Fitting a minibinder to a helicase ATP-binding domain

A protein surface that mixes hydrophobic side chains with charged ones poses a chemical problem. A binder must displace water from it, and every polar group buried along the way needs a new partner. Our target, a chordate helicase ATP-binding domain-containing protein (possibly a single domain of it), presents such a surface to a 63-residue, three-helix minibinder. All structures here are computed, and calculation rather than measurement decides whether a change strengthens binding, weakens it or leaves it alone.

Target sequence: MGNETRDAIRSVMENIQLFFKLKPEHEECLINILNGGDVVALLLNGFGKSLIYQLLPLVSEKLGRPKAGKAIVVIVSPLVALMEDQVKEAEKLGLCAAQLGVHNDQDIMVGYYSLIFGSPESWILNPKWRAMLASTLYQDNLVAMVVDEAHVAYKW

Starting binder: MLTKTDKVLIKIMLRMVKDPDELRSIIKSAKRKKAEAEDEGDDDSVEFYEQLIEALQDKLKSN

Folding the sequences together gives this model.
């Protein structure tokens, strides 16, 4: 189980032309999320950890999960101003990424995007997104809900 | 009944919001959204906002 996941990580990184070795703590984070049963996400601390949530859907799909459609990761971030750049960064790696309230709602709902960025308020105070997360598609295809806590914790 | 992701969202909000003024602001917004859900007959959302409000109020009182 752990060796299969490590092989998938290496394969995915090669495929997207990342030819460096992940830090051990980042690799273990991916393995724990992918081998765990929890949807509840990793708390991201410090710079350079965006690669963890960028790799999650790609590695999940390499492992054959989900059986249909894209693997989906929801990112909850307090810093709305950074999300446009986070989407562009993910797109450079070949990922389909979206921001709630910016990208087309229907495309988000049908599972077109692998990474979906939103503020805590956007996820909680808009019933349509909660309904989407409860849909069969999202219950089957959601790999993780990732919290970007680093910016919130260090600014207060 | 709260879904698995609903429970996760409440936990995330409780973890990320620490400032009492921000907690009060979110509680106010959640009460408004609860009232809107009641008017629309959206019982699932009403239950979600009830649980969210209760959790946020408990955190505010613990400070």

Initially, binder helix 1 lies against target strand residues, including V76, M145 and V147, and helical residues, including P120 and I124. Binder helix 2 reaches target L125, and helix 3 meets target I124 and R130. Each round modifies the working design, meaning the best so far, and only improvements are carried forward.

Round 1 tests F48L in binder helix 3, where phenylalanine rests against target I124 and R130. The calculation finds little difference, so F48 stays. Leucine touches both residues, although helix 1 sheds some contacts. A different hydrophobic side chain can apparently do the ring's job.

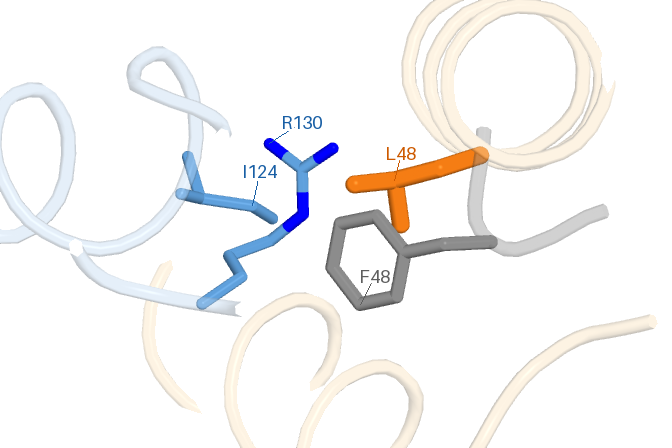
Binder substitution F48L, with the old side chain in gray, the new one in orange, and target I124 and R130 in blue. Dashes in these pictures mark polar contacts in a single prediction; some don't hold up in repeat predictions, and the text doesn't count them.

Round 2 makes Y49V, replacing a helix 3 tyrosine that hydrogen-bonds to the backbone of target I124. The variant underperforms in silico and is dropped. Valine has no lasting contact with the target, probably because it is too short to span the gap.

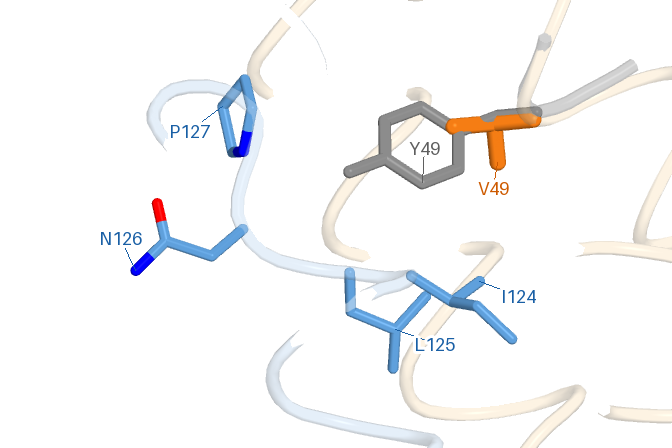
Y49V beside target I124, L125, N126 and P127.

Round 3 introduces A30L in helix 2, where alanine only grazes target L125. The modelled interaction is essentially unchanged, and alanine remains. Leucine does settle against L125, but binder V8 loses target V40, and binder L9 loses target W123 and I124. The gain and the losses may cancel.

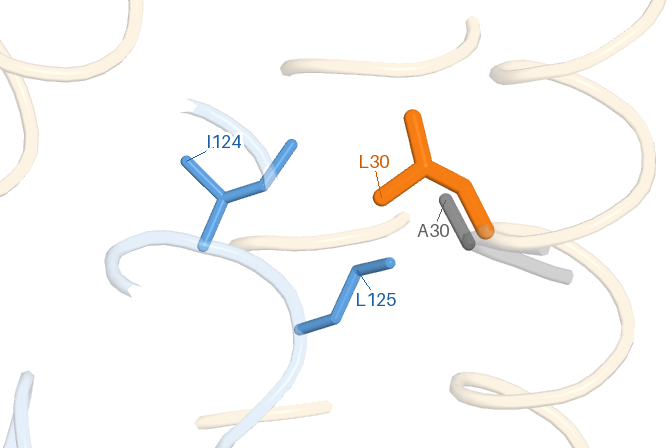
A30L with target I124 and L125.

In round 4, S45G removes a helix 3 hydroxyl that hydrogen-bonds to target R130. The two designs are about level by the score, so serine stays. Glycine makes only marginal contact with R130, which suggests that this hydrogen bond adds little, as is common where water competes.

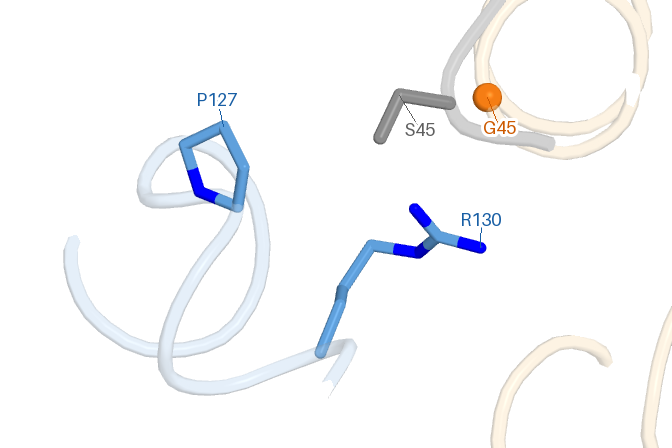
S45G near target P127 and R130.

Round 5 brings the pair D19N/Y49F. Binder D19 sits in a loop without a persistent target partner, while Y49 bonds to the backbone of target I124. The modelled interface improves, and both substitutions enter the working design. N19 still has no steady contact, whereas F49 lies against target L125 and P127. Elsewhere, binder E22 no longer sits close to the like-charged target E121. The ring may suit this nonpolar patch better without its hydroxyl, but reduced repulsion could also matter, and neither substitution can be credited alone.

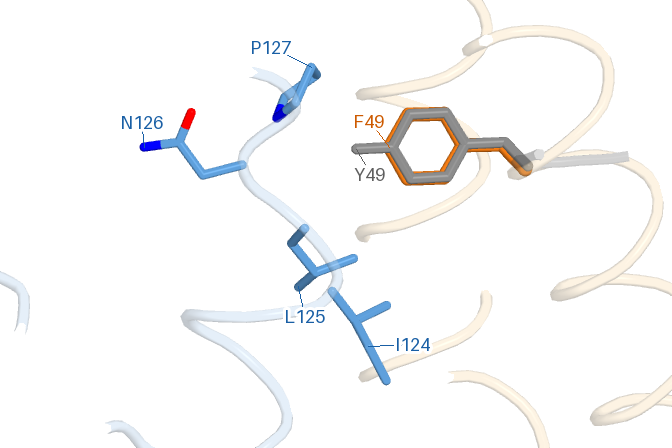
Y49F with target I124, L125, N126 and P127.

Round 6 tries T5V in helix 1, where threonine touches target M145. The calculation has no real preference, and the change is not kept. Valine contacts target L133 instead, while binder R15 gains a salt bridge to target E149 and binder V8 loses target M145. Exchanging a hydroxyl for a methyl group at similar size seems to accomplish little.

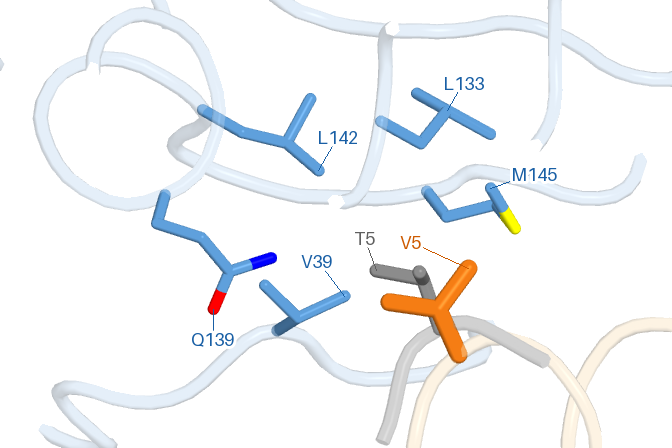
T5V among target V39, L133, Q139, L142 and M145.

Round 7 makes F48I, replacing the ring that lies on target I124 and R130. The modelled interaction gets weaker, so F48 is retained. Isoleucine keeps R130 but loses I124. Since its isomer leucine reached both, shape is the likely cause: branching next to the backbone puts the bulk in a different place.

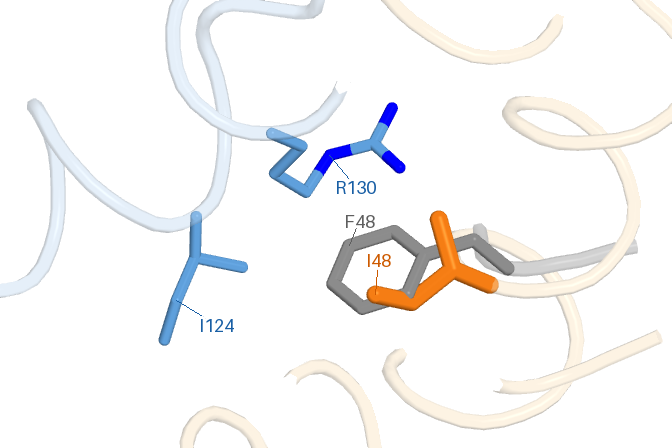
F48I beside target I124 and R130.

Round 8 applies T5L to the threonine that contacts target M145. This variant outperforms the working design in silico and replaces it. Leucine meets both L133 and A134 of the target, and binder I12 gains target I124. Binder L9 also reaches target R130, and binder R15 pairs with target E149, but those contacts appeared with valine too, without benefit. Leucine's longer nonpolar reach is therefore the more plausible explanation.

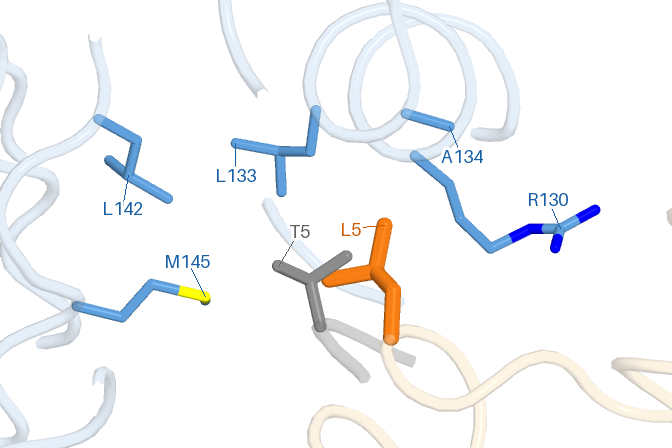
T5L among target R130, L133, A134, L142 and M145.

Round 9 examines I12L in helix 1, where isoleucine touches target I124 and V147. The substitution is disfavored by the calculation and discarded. Leucine holds V147 alone. Isoleucine's shape appears better suited to bridging the target's helix and strand at this spot.

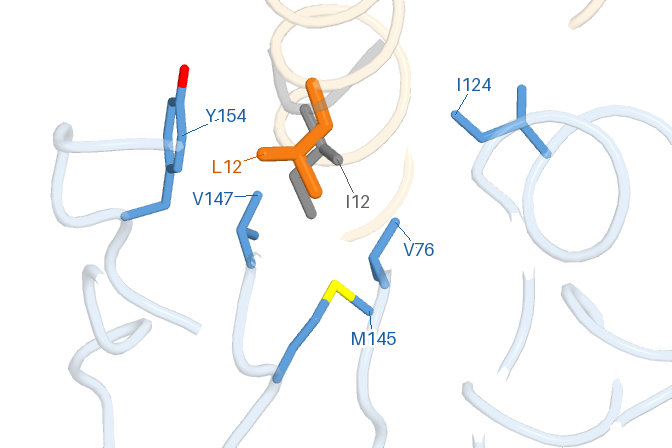
I12L with target V76, I124, M145, V147 and Y154.

In round 10, F48W enlarges the ring that contacts target I124 and R130. The modelled interface deteriorates, and phenylalanine stays. Tryptophan keeps both contacts and adds a hydrogen bond to the I124 backbone. However, binder L5, I12 and S45 lose their respective contacts with target A134, I124 and R130. The larger ring may shift how the whole binder sits.

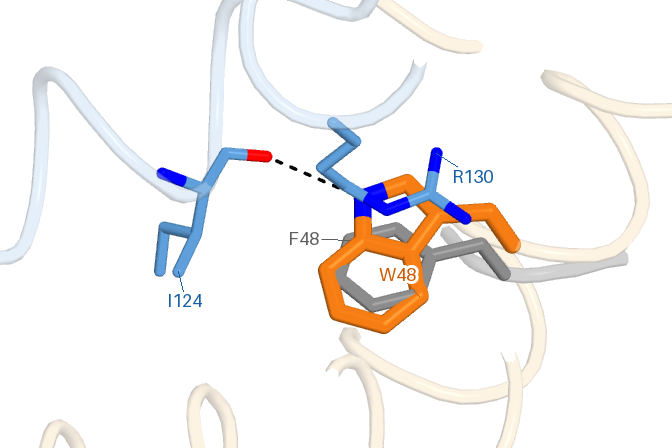
F48W next to target I124 and R130.

Round 11 combines L9F/A30M. Binder L9, in helix 1, rests on target I124 and R130, while binder A30 skims target L125. The pair is far inferior by the score and is set aside. F9 contacts target W123, I124 and M145, and M30 contacts target I124 and L125. Meanwhile, binder I12 loses I124 and binder F49 loses L125. The added bulk may crowd out existing packing, though the blame cannot be divided between the substitutions.

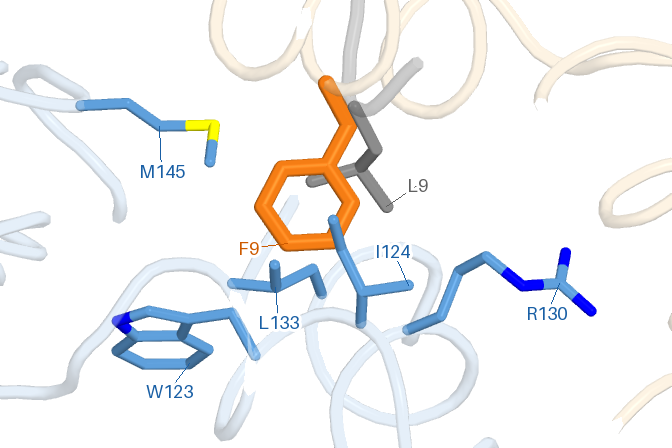
L9F among target W123, I124, R130, L133 and M145.

Round 12 tests S45D at the serine that hydrogen-bonds to target R130. Predicted binding holds roughly steady, so S45 remains. Aspartate forms a salt bridge with R130 and touches target P127, but binder D6 loses its own bridge to R130, and binder F49 loses P127. The new residue seems merely to take over partners that were already engaged.

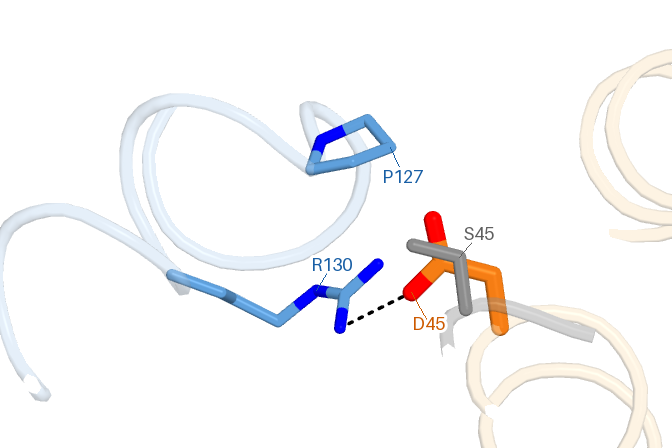
S45D with target P127 and R130.

Round 13 makes K18R at a binder loop position that currently has no stable target contact. The variant performs about equally in silico and is not adopted. Arginine finds no steady partner either, consistent with a neutral exchange of one positive side chain for another.

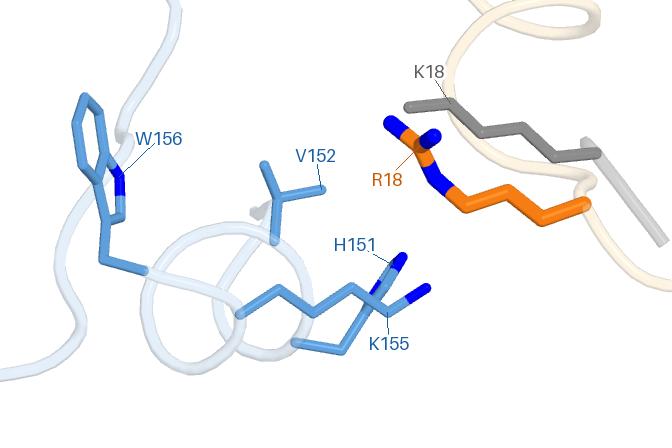
K18R with target H151, V152, K155 and W156.

Round 14 introduces S45W/F49R in helix 3. The serine bonds to target R130, and the phenylalanine covers target L125 and P127. The calculation strongly disfavors the pair, and neither change is kept. The binder can no longer be placed reliably on the target, so there are no new contacts to interpret. Bulk at position 45, charge at position 49, or both could be responsible.

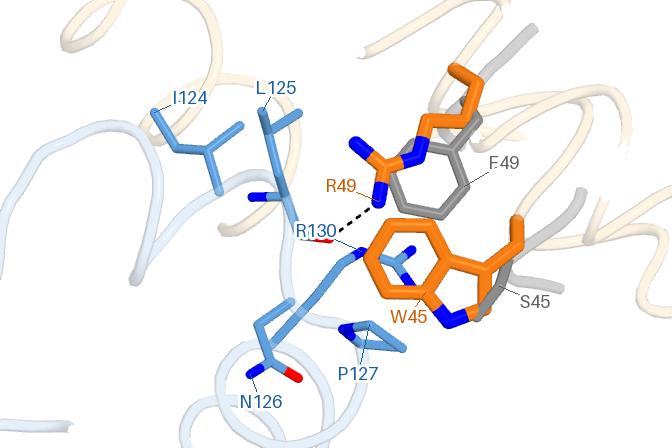
S45W/F49R with target I124, L125, N126, P127 and R130.

Round 15 tries R15I in helix 1, where arginine lies against target E149 and forms a salt bridge with it. The modelled interaction gets stronger, and I15 joins the working design. Isoleucine only brushes target L42 and E149, so its contacts do not readily explain the gain. Perhaps the salt bridge did not repay the cost of ordering and desolvating arginine. A close approach of binder E22 to target E121, which had returned, also disappears, but it did so in rounds 12 and 13 without benefit.

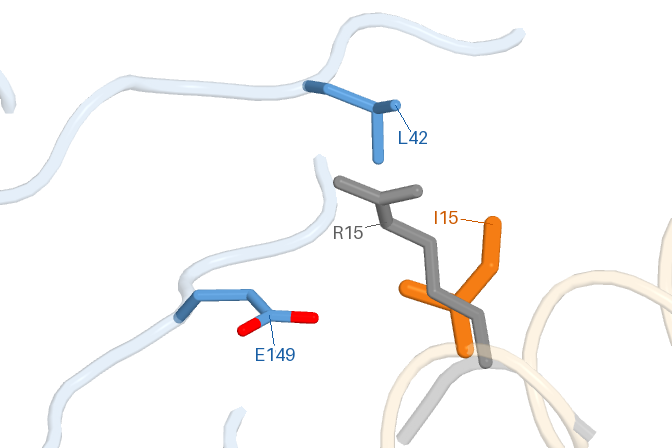
R15I near target L42 and E149.

Round 16 makes I12M, at an isoleucine now nestled against target V76, I124 and V147. The modelled interface deteriorates sharply, and I12 stays. Methionine touches the same residues, while binder M13 loses target L125 and binder L52 gains target I124. These shifts hardly account for so large an effect. Together with the leucine result, it suggests a preference for isoleucine's compact, less flexible shape.

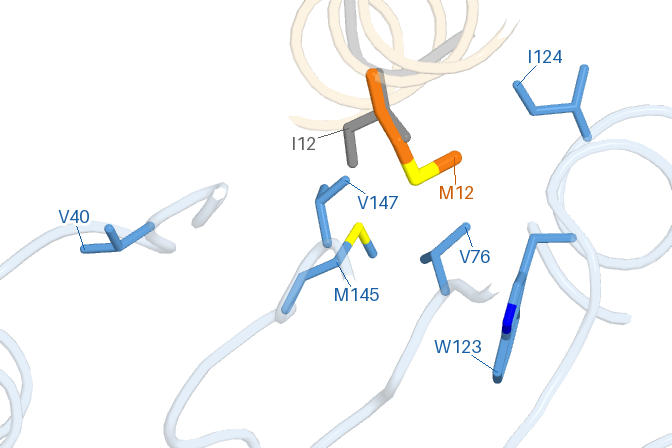
I12M among target V40, V76, W123, I124, M145 and V147.

In round 17, F48Y adds a hydroxyl to the ring on target I124 and R130. The result is comparable by the score, leaving F48 in place. Tyrosine still lies against R130 but trades packing with I124 for a hydrogen bond to its backbone, while binder L52 picks up contact with I124. The exchange appears to be about even.

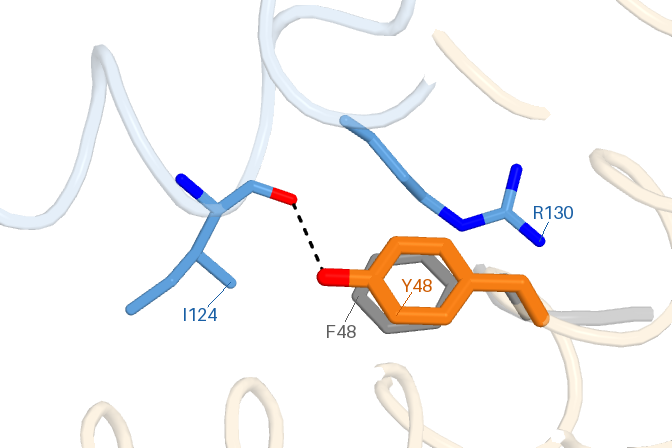
F48Y beside target I124 and R130.

Round 18 tests F48Q, putting an amide in place of the same ring against target I124 and R130. The variant underperforms by a wide margin in silico and is rejected. Glutamine touches and hydrogen-bonds to R130 but leaves I124. Binder L52 again reaches I124, yet binder I12 loses target V76 and I124, and binder L5 loses target A134. Nonpolar bulk at position 48 probably helps seat helix 1 as well.

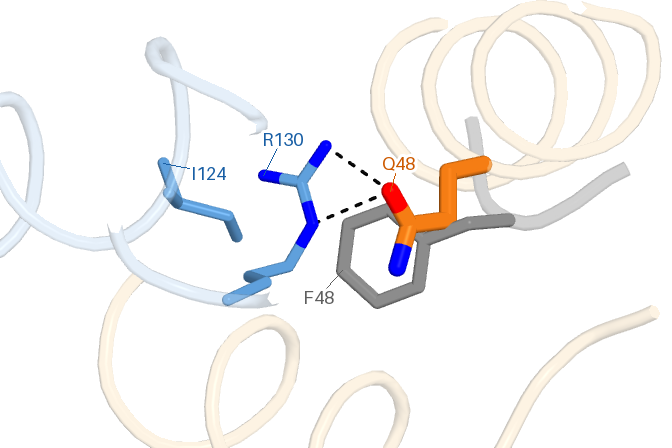
F48Q with target I124 and R130.

The best design overall is the one from round 15. It carries T5L/R15I/D19N/Y49F, far outperforms the starting binder in silico, and has a confidently predicted interface.

Final binder: MLTKLDKVLIKIMLIMVKNPDELRSIIKSAKRKKAEAEDEGDDDSVEFFEQLIEALQDKLKSN

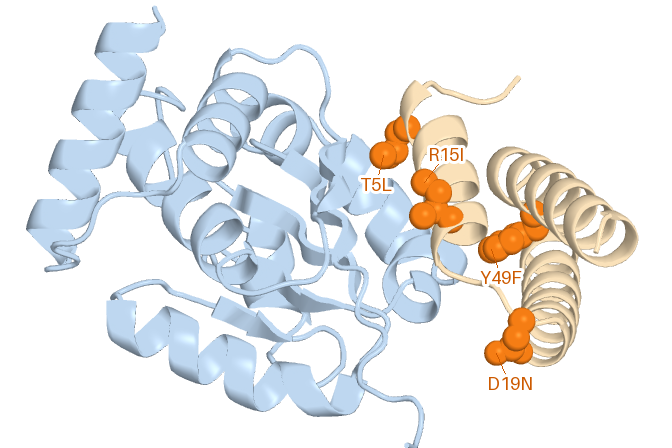
The final complex, with the target in pale blue, the binder in pale orange, and side chains that differ from the start as orange spheres.

For this target, the predictions favor closely fitted hydrophobic packing around I124 and the neighboring strands. On binder helix 1, they prefer leucine at position 5, reaching target L133 and A134, and isoleucine at position 12, against target V76, I124 and V147. Binder L9 and M13 also cover I124, and binder M16 spans target V76 to P78, P120 and V147, although none of these three was varied alone. On helix 3, position 48 suits phenylalanine against target I124 and R130, with leucine or tyrosine tolerated. Position 49 does best with phenylalanine over target L125 and P127, a change tested only alongside D19N.

Polar contacts appear more negotiable. In the final model, binder D6 and S45 engage target R130, and binder K18 pairs with target E149, but position 45 also accepts glycine or aspartate, and position 15 fares better with isoleucine than with a salt-bridging arginine. The predictions argue against leucine or methionine at 12, against isoleucine, tryptophan or glutamine at 48, against valine at 49, and against the pairs L9F/A30M and S45W/F49R. Across these positions, they favor preserving the fit of the nonpolar side chains over gaining a hydrogen bond at its expense.